# A nanobody against a DUF2288 domain-containing protein

A phenylalanine on a helix of the target, a DUF2288 domain-containing protein, sits among side chains from the starting nanobody's framework and all its binding loops (CDRs). The structures and binding effects here are plausible, but they are computed rather than measured.

Target sequence: MKPGFSAKMPAFLLTDFLRIPPMTDQTSTLYAKLLGETAIIEWKALERFWAKGDLIWVDPNLDLIAVAEAMAENRSEIFAKWRSDGTVGPVSAEQALDLQSRDPEIWAVVVSPFIVIQVKGQEEA

Starting nanobody: QLQLVESGGGLVQAGGSMRLSCAASRNVEYIWVGWHRQAPGKQRELVAKILGDSTDYADSVKGRFTISRDNTKNTVYLQMNSLKVEDTAVYYCAAYRLPSYDTYWGQGTQVTVSS

The two are predicted to dock like this:
Amino acid sequence: MKPGFSAKMPAFLLTDFLRIPPMTDQTSTLYAKLLGETAIIEWKALERFWAKGDLIWVDPNLDLIAVAEAMAENRSEIFAKWRSDGTVGPVSAEQALDLQSRDPEIWAVVVSPFIVIQVKGQEEA
Amino acid sequence: QLQLVESGGGLVQAGGSMRLSCAASRNVEYIWVGWHRQAPGKQRELVAKILGDSTDYADSVKGRFTISRDNTKNTVYLQMNSLKVEDTAVYYCAAYRLPSYDTYWGQGTQVTVSS
Repeated sequence: MKPGFSAKMPAFLLTDFLRIPPMTDQTSTLYAKLLGETAIIEWKALERFWAKGDLIWVDPNLDLIAVAEAMAENRSEIFAKWRSDGTVGPVSAEQALDLQSRDPEIWAVVVSPFIVIQVKGQEEA
Repeated sequence: QLQLVESGGGLVQAGGSMRLSCAASRNVEYIWVGWHRQAPGKQRELVAKILGDSTDYADSVKGRFTISRDNTKNTVYLQMNSLKVEDTAVYYCAAYRLPSYDTYWGQGTQVTVSS
């Protein structure tokens, strides 16, 4: 990484890995666009979309933006794997009840006609 | 929670090759994993990163270093060829997921390139 790529934080506190540099020329434009369109939302704002079957749940251990990008690119083979692994799929009734009860903050990004979501702040322990 | 353990460092002569390994405690195919390095007196810098099939490299190592992943072993590798004395550093494996920005670091492994 060149010195010209700035990070707001001092190096010793740095997770600069995540700052822009993305390094640059290998991060896709679509990935960056989807990341910029990702927002926090509450379950009550999502509930009507769940009722219509429009919500896609993503396991906290996956990069949400990578899943959204794969969906936008119609990469059906990788989606089949995620569905089989249980890491990406429609929001189940059981999950919907859990989200309603816990009311966590949720990351959401639209990949029309779907909304791809992931619970923020997955408990690490 | 996610744990990363680096290995493979050591002493190597300039022009030589070495492979570093980063063993993860679970699957890391679809989160970012990267190698950083910190030379004495310098700031830590990102060297290479991988997510799914996408890879990227710092200009200083392009063409000499290759990052790869073996999903059956939950391990990410950094193959380092044509090593130079300036590649001497502690190399760290890191992983993160966007947008949550949870970052996990390994303990580091020393690479020393001598003539």

Numbering is sequential along each chain, with no antibody scheme. All mutations are in the nanobody, and each mutant is compared with the parent sequence, the best design so far.

## Across the binding loops

Problem: What does T55V do in CDR2?

Solution: Predicted binding stays about the same. Thr55 has no steady contact, and valine only grazes target Asp25. Binder Asp102 also comes near the like-charged target Glu123. Threonine stays.

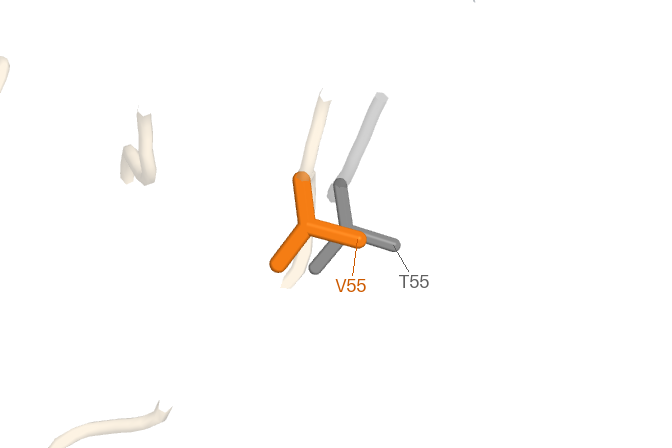
T55V, with no target residue near enough to draw; close-ups show old side chains in gray, new ones in orange and target residues in blue. Here and below, any dashes link polar atoms that lie close in one sampled model; only those that persist from model to model count as bonds in the text.

Problem: W32F puts a smaller aromatic ring in CDR1. What follows?

Solution: It is predicted to diminish binding greatly. Trp32 rests against target Phe17 and Tyr31 and hydrogen-bonds to the latter. Phenylalanine cannot make that bond, which may help explain why the mutant has no reliable placement.

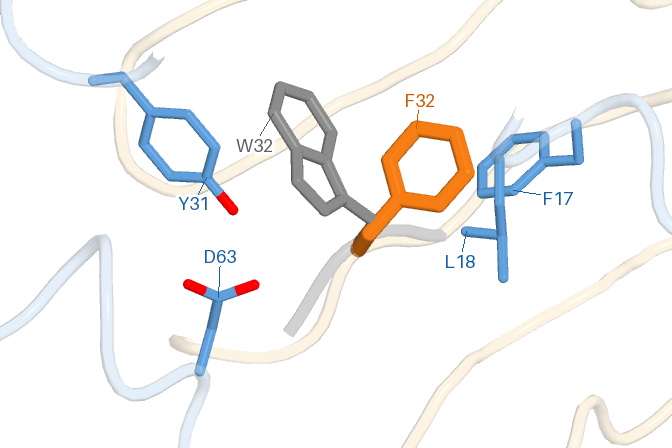
W32F beside target Phe17, Leu18 and Tyr31.

Problem: How does S100F in CDR3 fare?

Solution: Sharply diminished binding is predicted. Ser100 only brushes target Trp107, and the mutant finds no convincing fit, perhaps because a ring needs too much room.

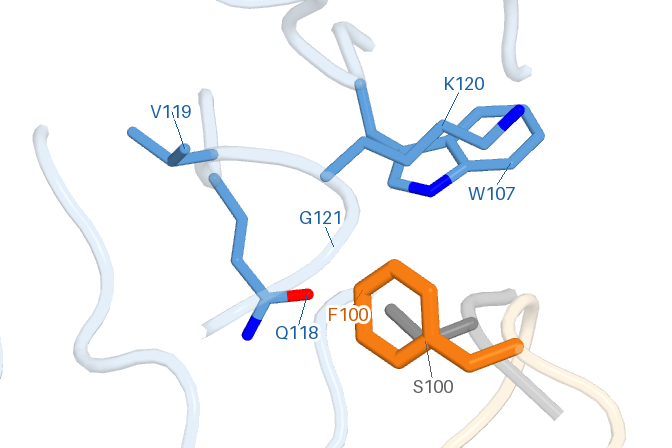
S100F near target Trp107 and Gln118.

Problem: What if D56W in CDR2 accompanies R97Y in CDR3?

Solution: The pair is predicted to diminish binding severely. In the parent sequence, Asp56 touches target Met23, while Arg97 hydrogen-bonds to the backbone of target Pro60 and lies along Asn61, Leu62 and Asp63. The mutant's placement is uncertain, and neither mutation can be blamed alone.

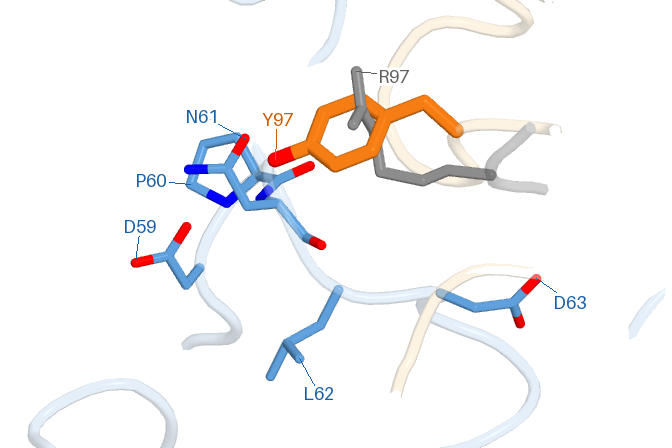
R97Y alongside target Asp59 through Asp63.

## Along CDR3

Problem: Y101G removes an aromatic side chain. What is the effect?

Solution: Modelled binding hardly changes, and the mutation is not kept. The nanobody shifts, but neither tyrosine nor glycine steadily touches the target.

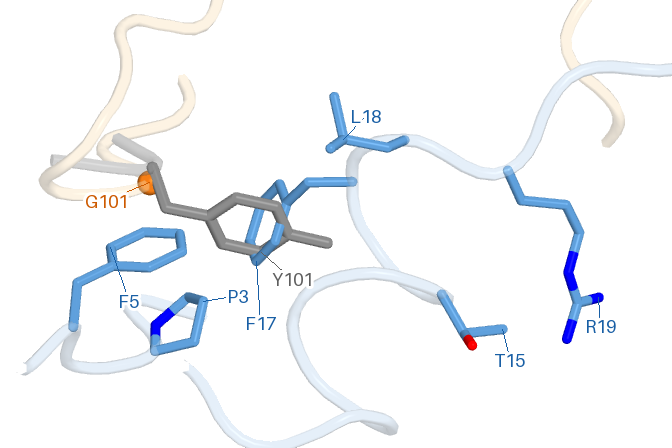
Y101G with target Phe17, Leu18 and Arg19.

Problem: What does the shorter, neutral side chain of R97N do?

Solution: It is predicted to diminish binding greatly, and no dependable complex emerges. Asparagine may be unable to span target Asn61 to Asp63 and reach the Pro60 backbone as arginine does.

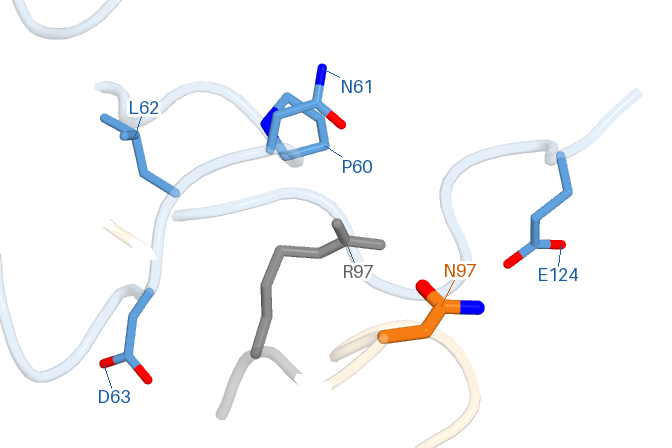
R97N near target Pro60 through Asp63, and Glu124.

Problem: How about R97Q, an amide one carbon longer?

Solution: This too is predicted to diminish binding greatly, leaving the placement unresolved. Both amide mutants suggest that the target's Pro60 to Asp63 loop favors arginine's reach, its positive charge, or both.

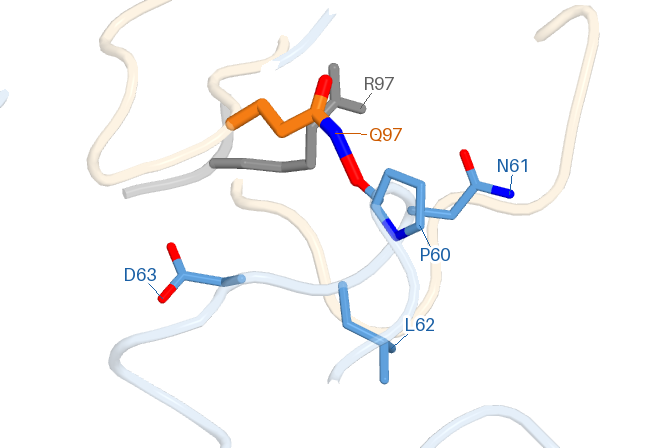
R97Q beside target Pro60 through Asp63.

Problem: What happens when Y101P introduces a proline?

Solution: The mutation is predicted to boost binding and joins the parent sequence. Neither residue holds a steady contact, but the nanobody shifts: its Pro99 gains target Thr38, while its Leu51 leaves target Tyr31. Since glycine made little difference, the gain probably comes from proline restricting the loop, rather than from removing tyrosine.

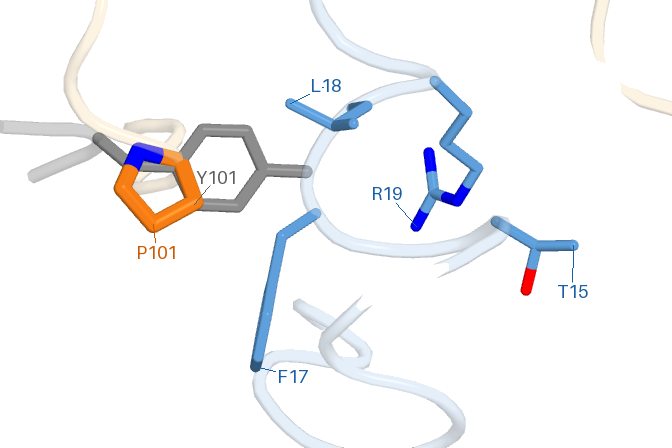
Y101P with target Thr15, Phe17, Leu18 and Arg19.

Problem: How do Y96L and L98S fare together?

Solution: They are predicted to boost binding, and both are carried forward. Tyr96 lay against target Ile20; in the shifted complex, leucine meets the hydrophobic Leu14, Phe17 and Leu18. Leu98 leaned on target Tyr31 and Leu35, whereas serine hydrogen-bonds to Tyr31 and touches Ile65, keeping the backbone bonds to Asp63 and Leu64. Both changes make chemical sense, but their contributions cannot be separated.

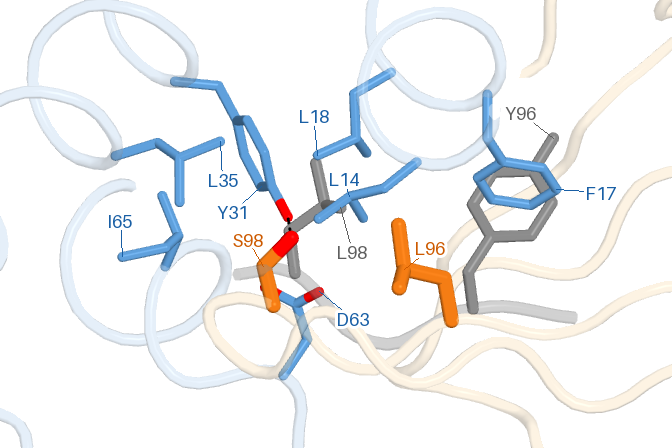
Y96L and L98S among target Leu14, Phe17, Leu18, Tyr31 and Ile65.

## CDR1 and CDR3

Problem: W32R brings a positive charge into CDR1. What results?

Solution: Expect greatly diminished binding. Arginine still touches target Tyr31 but loses tryptophan's hydrogen bond and its contact with Phe17. As the nanobody moves, its Ser98 settles against target Tyr31, while its Ile31 and Leu96 lose target Leu62 and Leu18, respectively. Taken with W32F, this suggests a need for both a broad ring and a well-placed hydrogen-bond donor.

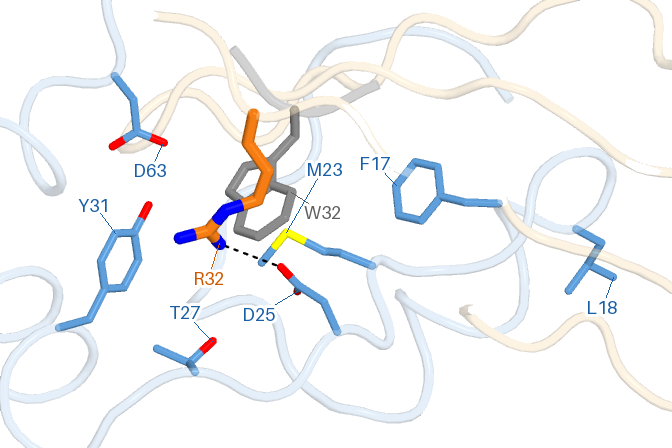
W32R near target Phe17, Leu18 and Tyr31.

Problem: What comes of P99N in CDR3?

Solution: It is predicted to diminish binding markedly, with no trustworthy arrangement of the complex. Pro99 nestles against target Thr38, Leu64 and Trp107. Asparagine is polar and more flexible, so it may sacrifice both packing and loop shape.

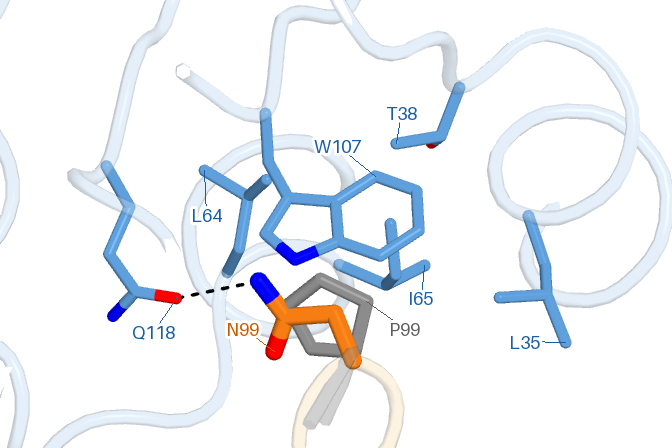
P99N with target Thr38, Leu64 and Trp107.

Problem: R26E reverses a charge in CDR1. How does binding respond?

Solution: The reversal is predicted to diminish it greatly. Arg26 hydrogen-bonds to target Asn61 and touches Glu124. The mutant cannot be placed reliably, possibly because glutamate is repelled by that acidic neighborhood.

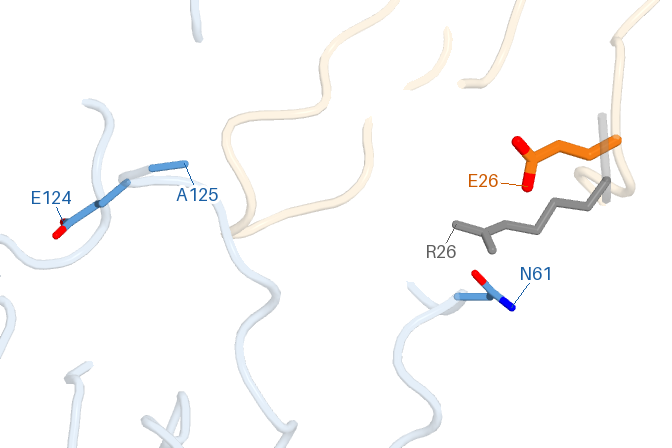
R26E beside target Asn61, Glu124 and Ala125.

Problem: What does the added methyl group of G34A do in CDR1?

Solution: Predicted binding is essentially unchanged, so glycine stays. Alanine rests on target Phe17, which glycine only skims, and a shift lets binder Arg97 hydrogen-bond to target Asn61. These added contacts do not explain the flat outcome.

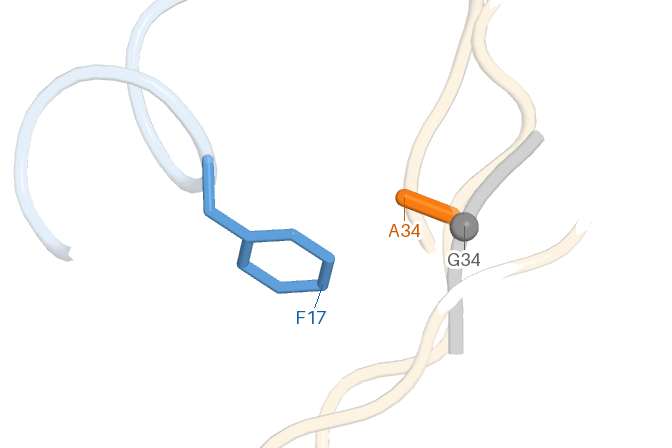
G34A next to target Phe17.

Problem: How does A94K fare at the base of CDR3?

Solution: Severely diminished binding is predicted, without a credible bound position. Ala94 lightly touches target Phe17, and a long, charged lysine probably fits poorly beside that nonpolar ring.

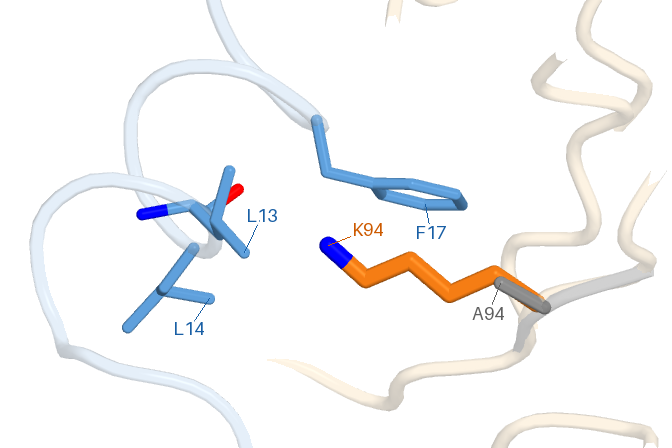
A94K near target Leu13, Leu14 and Phe17.

## CDR2 and CDR3

Problem: What is the effect of D56K in CDR2?

Solution: It is predicted to diminish binding. Asp56 now rests against target Ile20, whereas lysine only grazes Thr27. The nanobody shifts and its Leu96 loses target Leu18, so the long, positive side chain may disturb packing elsewhere.

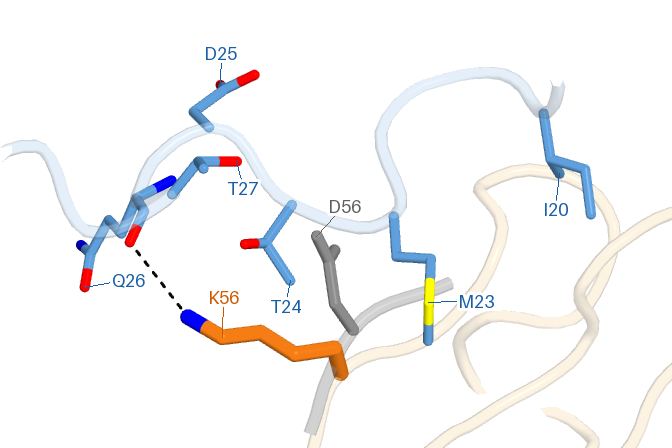
D56K with target Ile20, Asp25 and Thr27.

Problem: S98I puts a hydrophobic residue back at this CDR3 position. What follows?

Solution: The mutation is predicted to diminish binding greatly, and no clear fit emerges. Isoleucine cannot form serine's hydrogen bond to target Tyr31. Because leucine was accommodated earlier, shape may matter too: branching next to the backbone could disrupt the bonds to target Asp63 and Leu64.

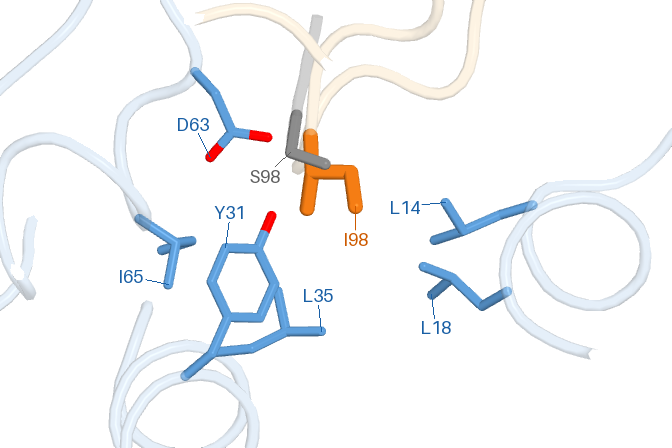
S98I among target Tyr31, Leu35, Asp63 and Ile65.

Problem: What does D56S do in CDR2?

Solution: It is predicted to boost binding and is kept. The nanobody shifts, and serine gives up aspartate's contact with target Ile20 without a steady replacement. The contacts do not explain the gain, though a small, neutral residue may be easier to accommodate than aspartate or lysine.

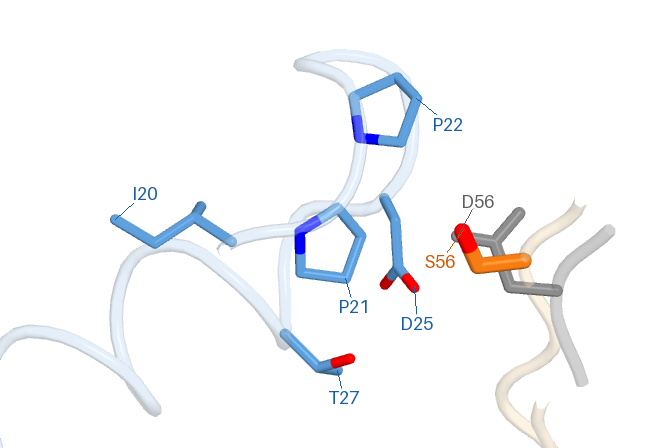
D56S near target Ile20, Pro21, Pro22 and Asp25.

## The whole interface

The best design carries D56S, Y96L, L98S and Y101P: QLQLVESGGGLVQAGGSMRLSCAASRNVEYIWVGWHRQAPGKQRELVAKILGDSTSYADSVKGRFTISRDNTKNTVYLQMNSLKVEDTAVYYCAALRSPSPDTYWGQGTQVTVSS

It is predicted to bind far better than the starting nanobody, with moderate confidence in the modelled interface.

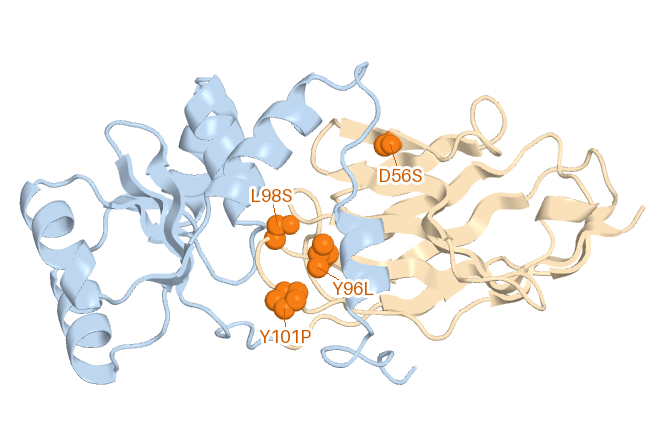
The final complex, with the target pale blue, the binder pale orange and side chains that differ from the start as orange spheres.

Around target Phe17, the predictions favor largely nonpolar packing from binder Trp32, a small Ala94 and Leu96. Target Tyr31 takes hydrogen bonds from binder Trp32 and Ser98, though the gain from Ser98 is seen only together with Leu96.

Along target Asn61 to Leu64, they favor arginines at binder positions 26 and 97, backbone hydrogen bonds from Tyr30 and Ser98, and a snug Pro99. Away from steady contact, they favor proline at 101 and serine at 56.

They disfavor replacing the binder's Trp32, Arg97 or Pro99, and placing glutamate at 26, lysine at 56 or 94, isoleucine at 98 or a bulky ring at 100.